The target was a guanylate cyclase domain-containing protein from a Gammaproteobacteria bacterium.

Target sequence: MQSGSAVTLPERLTQRSATLVTIDVTRCRHLLSQIDDGAERVLFLDDFYTLVTLHIEAGGGEVLKHMGDSVFALFDEDDCLEAITALSEMRAAFPAICRKRGLTPTDLRASVHIGEVIVGGFGPNGYRDALGTAAGVVFAMEGPGITVSEQVYRKLPSGARSPWQKRGGKISYHMT

Starting minibinder sequence: MKERPITKETFEKRADDAREFAKKHYPKLYEKFVFFVDGSDSESARAYLYSVLIRFVDIKKEAQ

All structures and binding effects described here were predicted by computer, not measured in a laboratory.

## Variant 1

F33Y/K60R was predicted to bind far worse than the starting design. Binder Phe33 had grazed target Leu54, and binder Lys60 had formed a salt bridge with target Glu57. Both mutations were chemically conservative, yet the variant could not be placed reliably on the target, leaving the cause unclear.

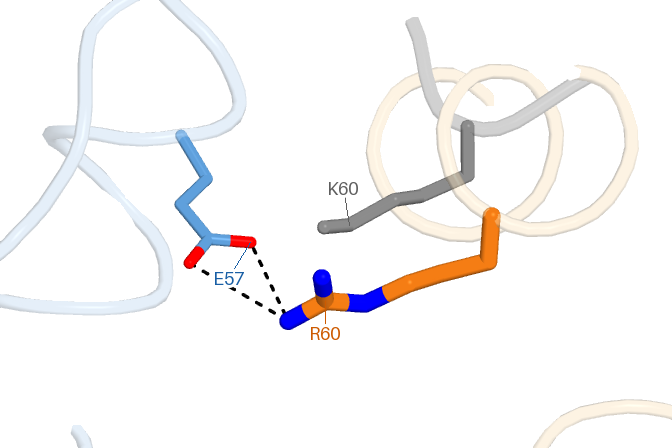
K60R beside target Glu57, with the old side chain gray, the new one orange and target residues blue. The close-ups each come from a single predicted structure, whose polar contacts are dashed; only those that persist from model to model count as bonds in the text.

## Variant 2

Y48R/F56E sharply lowered predicted affinity. Binder Tyr48 had hydrogen-bonded to target Glu89, while binder Phe56 had rested on target Leu54, Glu57 and Ala58. No dependable binding arrangement emerged. Replacing the second ring with an acid may have both removed hydrophobic contact and repelled target Glu57.

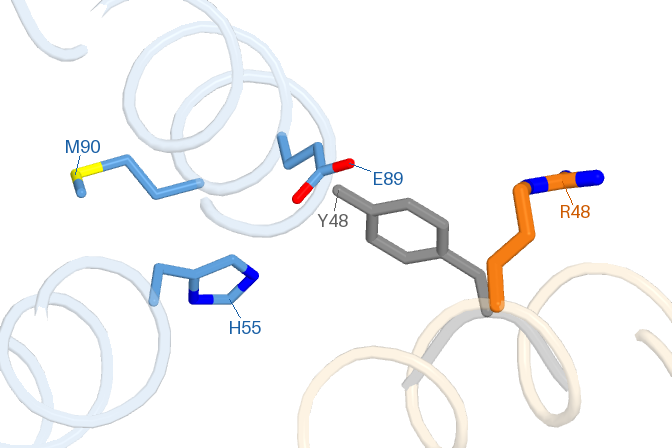
Y48R, overlaid on the earlier pose, with target His55, Glu89 and Met90.

## Variant 3

L29K/F35L/L53F was far inferior by the score. Binder Leu29 had leaned on target Leu54, which binder Leu53 only brushed, and binder Phe35 had lain against target Lys100 and Arg101. The variant's placement was uncertain. Lysine would be a poor partner for a leucine, but no mutation could be blamed individually.

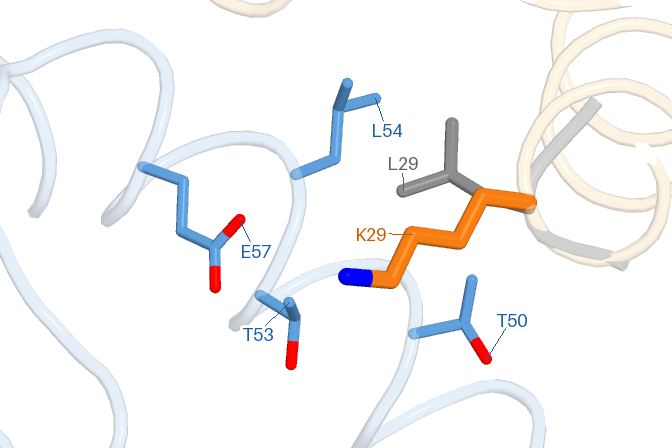
L29K, overlaid on the earlier pose, near target Thr50, Leu54 and Glu57.

## Variant 4

With F35M/I59R, predicted affinity rose, and this became the running best. Binder Met35 touched target Asp47 and Lys100, where phenylalanine had touched Lys100 and Arg101. Binder Ile59 had simply rested on target Gly60, whereas arginine also hydrogen-bonded to the backbone of target Ala58 and Gly59. Carbonyls at a helix end suit a positive hydrogen-bond donor, though either mutation could have supplied the gain.

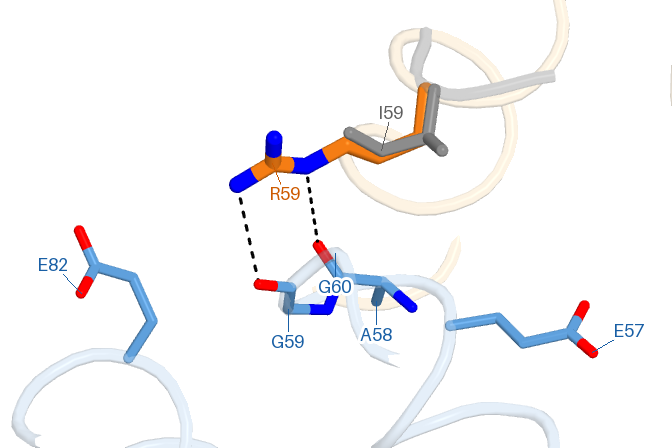
I59R with target Ala58, Gly59 and Gly60.

## Variant 5

G39A was predicted to bind better and joined the running best. Binder Gly39 had scarcely reached target Ala96 and Lys100, but alanine sat against both. The methyl group probably filled a small gap and may have steadied the binder's helix. Nearby, binder Asp38 gained a salt bridge to target Lys100 as binder Met35 left it, and binder Phe36 traded target Asp47 for Leu54.

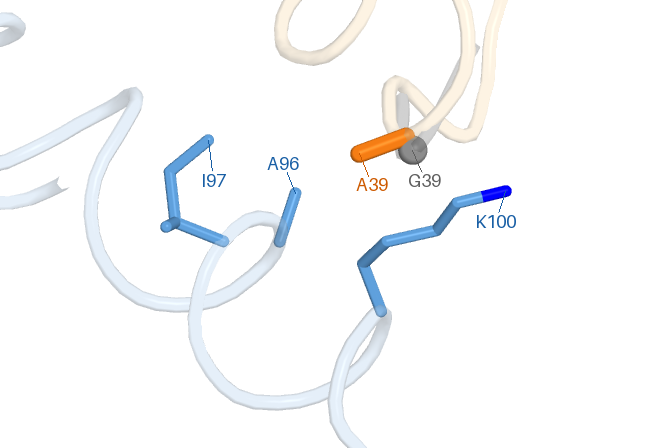
G39A with target Ala96, Ile97 and Lys100.

## Variant 6

Predicted affinity fell steeply with F36V/Y48H/F56L. The three smaller binder side chains each gave something up: Val36 lost target Thr50, His48 lost the hydrogen bond to target Glu89, and Leu56 lost target Leu54. Salt bridges to target Asp47 and Lys100 also disappeared, so the damage may have been cumulative.

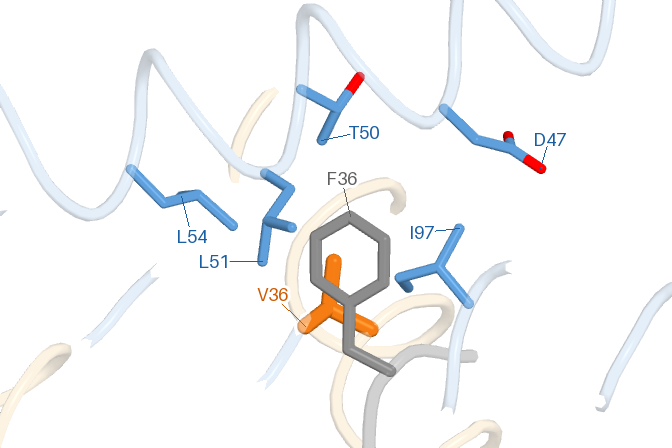
F36V with target Thr50, Leu51, Leu54 and Ile97.

## Variant 7

L49Y/R55I scored far below the running best. Binder Leu49 had only skimmed target His55, and tyrosine there settled against target Leu54. Binder Ile55 kept arginine's contact with target Ala58 but could not form its salt bridge to target Glu89. The new hydrophobic contact apparently did not make up for the losses.

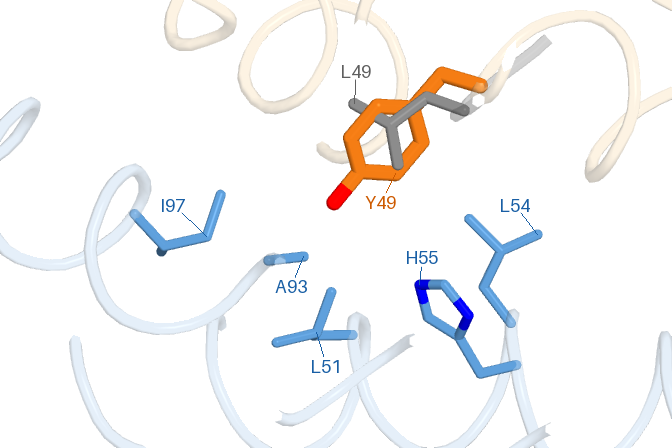
L49Y near target Leu51, Leu54 and His55.

## Variant 8

L29A/K32R was predicted to bind much worse. Binder Leu29 had covered part of target Leu54, and binder Lys32 had paired with target Asp46 and Asp47. The model gave no trustworthy placement. Alanine may have been too short, or arginine may have fitted poorly near the similarly charged target Arg101.

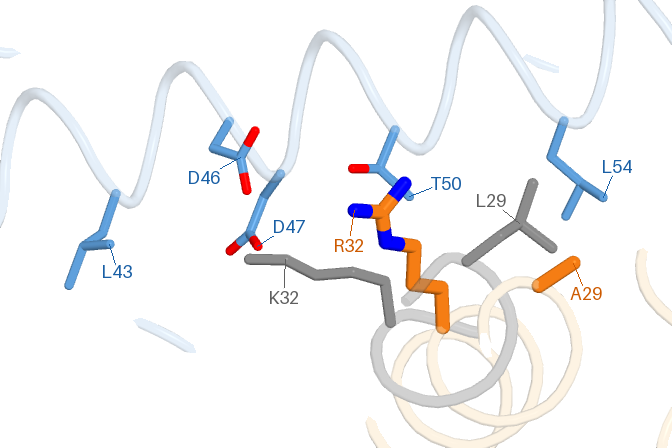
L29A/K32R with target Asp46, Asp47, Thr50 and Leu54.

## Variant 9

A39D/S40I/R55Y brought a large fall in predicted affinity. Binder Ala39 had fitted against target Ala96 and Lys100, binder Ser40 had just touched target Ala96, and binder Arg55 had paired with target Glu89. The new arrangement was unresolved, but crowding an acid into alanine's place and removing the salt bridge were both plausible costs.

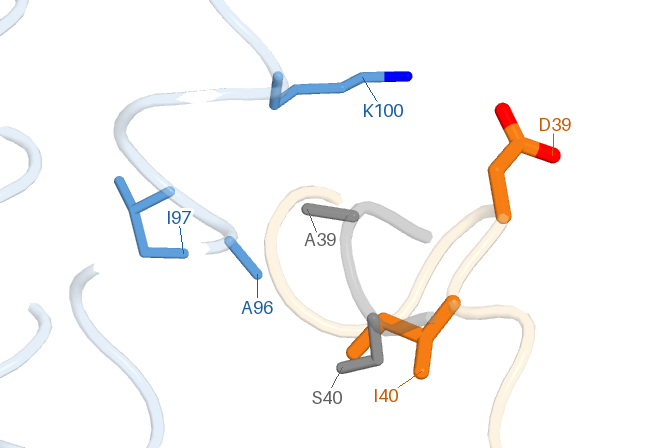
A39D/S40I, overlaid on the earlier pose, with target Ala96, Ile97 and Lys100.

## Variant 10

A39L/R55L was also far inferior by the score. Binder Leu39 kept alanine's contacts and added target Ile97, but the salt bridges from binder Asp38 and Asp41 to target Lys100 and Arg99 vanished, perhaps displaced by its bulk. Binder Leu55 still touched target Ala58 but lacked the charge to pair with Glu89, a loss shared with R55I.

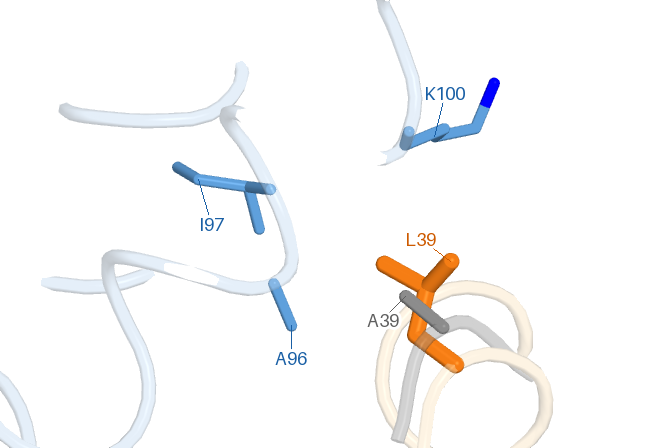
A39L with target Ala96, Ile97 and Lys100.

## Variant 11

F36D/F56W was predicted to bind far worse. Binder Asp36 formed a salt bridge with target Lys100 but abandoned phenylalanine's patch of target Thr50, Leu51, Leu54 and Ile97. Binder Trp56 kept the old ring's contacts and added a hydrogen bond to target Glu57. Uncovering the hydrophobic patch was therefore the likelier cause.

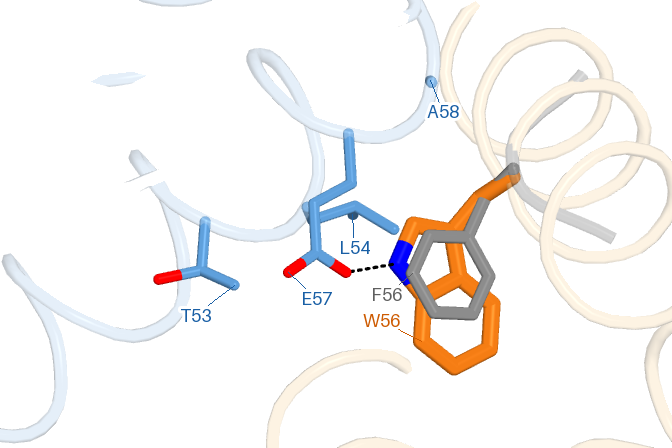
F56W with target Leu54, Glu57 and Ala58.

## Variant 12

V52L lowered predicted affinity, though less severely. Binder Leu52 retained valine's contacts with target Leu54 and His55 and added Ala58. However, binder Leu29, Ala39 and Asp41 lost target Leu54, Ala96 and Arg99, respectively. The longer side chain may have nudged the binder out of position.

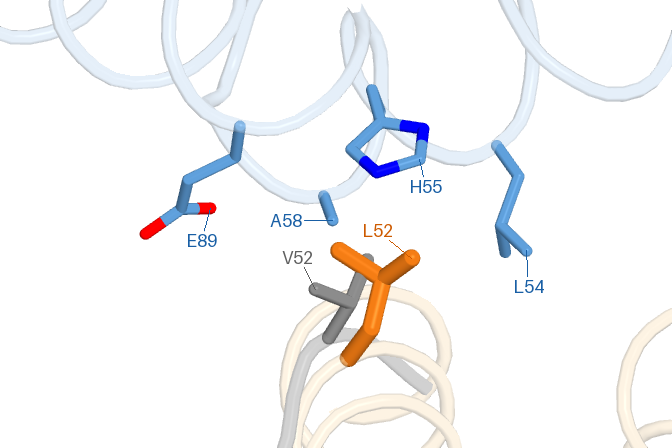
V52L with target Leu54, His55 and Ala58.

## Variant 13

F36M alone made predicted affinity fall sharply. Binder Met36 still touched target Thr50 and Leu51 but missed Leu54 and Ile97. Being hydrophobic was apparently not enough here, as a slender chain could not cover the surface that the broad ring had.

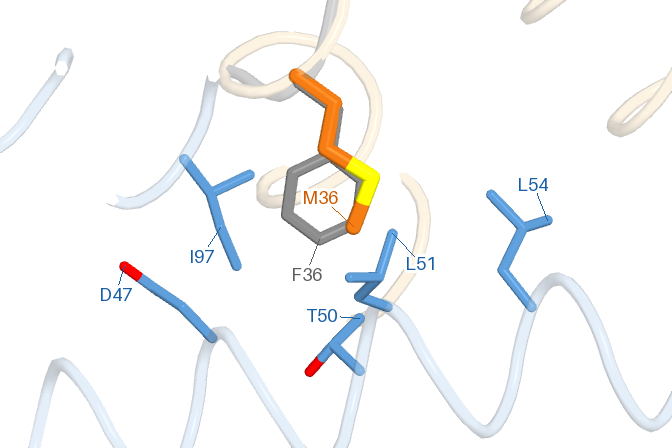
F36M with target Thr50, Leu51, Leu54 and Ile97.

## Variant 14

Y30A/D41E/Y48Q was superior by the score and became the running best. Binder Glu41 kept aspartate's salt bridge to target Arg99 and, being longer, also touched target Ala96, which binder Ala39 released. Binder Gln48 preserved tyrosine's hydrogen bond to target Glu89, while binder position 30 had no lasting target contact before or after. These modest changes did not reveal which mutation helped.

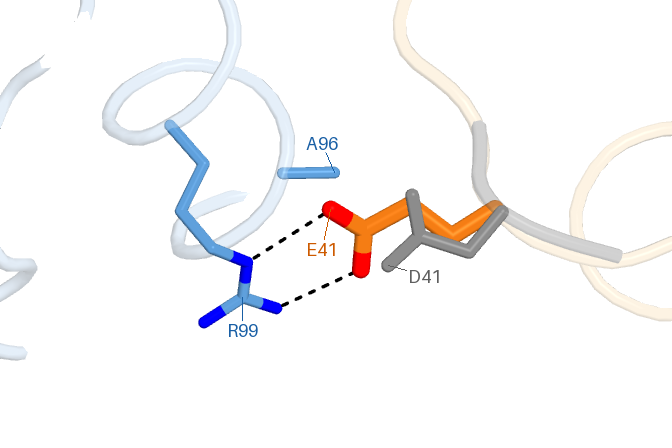
D41E with target Ala96 and Arg99.

## Variant 15

Q48G/L53W/R59Y was predicted to bind far worse. Binder Gln48 had hydrogen-bonded to target Glu89, binder Arg59 to the backbone of target Ala58 and Gly59, and binder Leu53 had lightly touched target Leu54. No convincing complex was found. Lost polar anchors, a helix-weakening glycine or tryptophan's bulk could each have contributed.

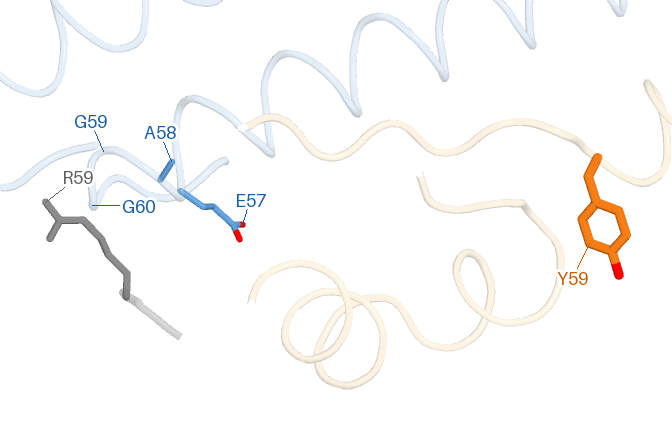
R59Y, overlaid on the earlier pose, with target Ala58, Gly59 and Gly60.

## Variant 16

Predicted affinity dropped heavily with K32V/F36Y. Binder Val32 kept target Thr50 but lost lysine's salt bridges to target Asp46 and Asp47. Binder Tyr36 left target Thr50, reached Ala93 and hydrogen-bonded to His55. The lost charge pairs or the cost of burying a hydroxyl may have outweighed these new contacts.

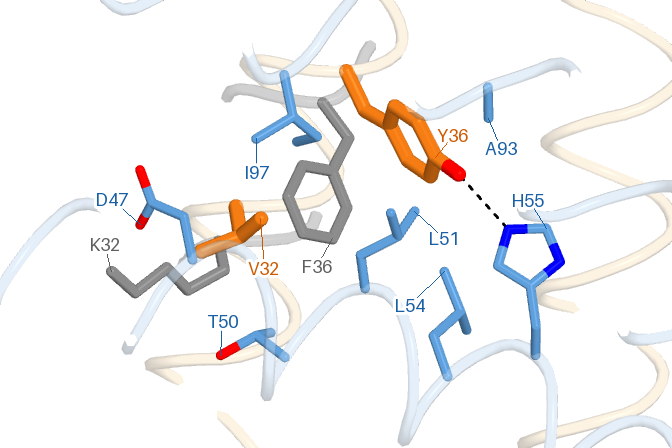
K32V/F36Y with target Asp47, Thr50, Leu54, His55 and Ala93.

## Variant 17

F36H was far inferior to the running best by the score. Binder His36 held on to target Leu51 and Ile97 but lost Thr50 and Leu54. Its smaller, more polar ring probably matched this hydrophobic patch poorly.

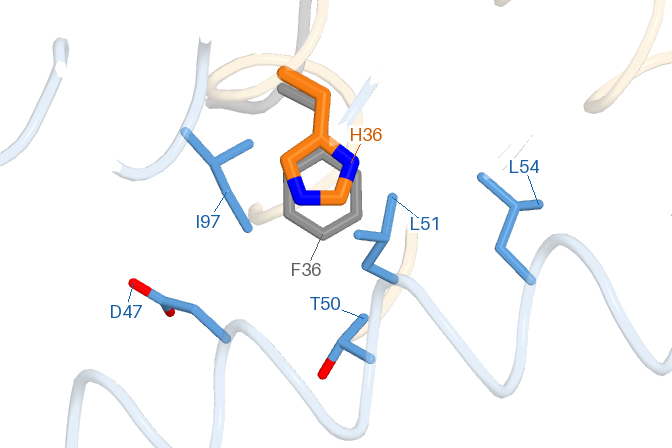
F36H with target Thr50, Leu51, Leu54 and Ile97.

## The final design

Variant 14 was the best overall. It carried Y30A/F35M/G39A/D41E/Y48Q/I59R, had a confidently modelled interface, and was predicted to bind far better than the start.

Final sequence: MKERPITKETFEKRADDAREFAKKHYPKLAEKFVMFVDASESESARAQLYSVLIRFVDRKKEAQ

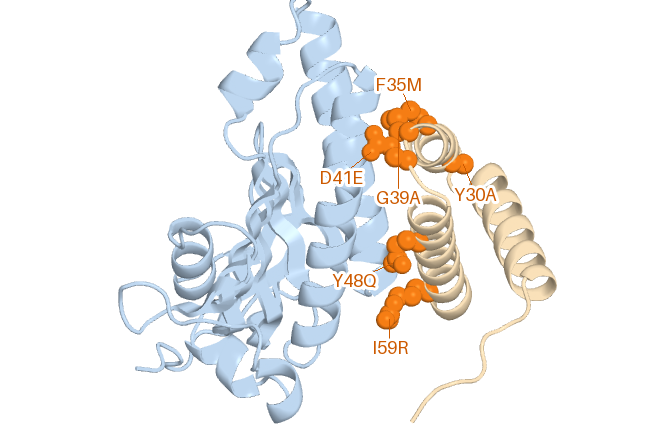
The final complex, with the target pale blue, the binder pale orange and side chains that differ from the start as orange spheres.

## What the predictions favored

The predictions favored a hydrophobic center, with binder Phe36 spanning target Thr50, Leu51, Leu54 and Ile97. Every variant that replaced it fared far worse, and methionine and histidine did so on their own. Binder Leu29, Phe33, Val52 and Phe56 completed the cover over target Leu54. Size mattered too: alanine outscored glycine at binder position 39, and valine outscored leucine at 52.

Around this center, the favored design matched the target's charges. Binder Lys32 faced target Asp46 and Asp47, binder Arg55 and the hydrogen-bonding Gln48 faced target Glu89, and binder Lys60 faced target Glu57. Binder Asp38 and Glu41 met target Lys100 and Arg99, while binder Arg59 bonded to the backbone of target Ala58 and Gly59. None of these polar residues was tested alone, so their individual worth was less certain.

The predictions argued against smaller or more polar side chains at binder position 36, extra bulk at 52 and, more tentatively, bulk at 39 or loss of positive charge at 32 and 55. A new contact was generally not worth having when it cost established ones.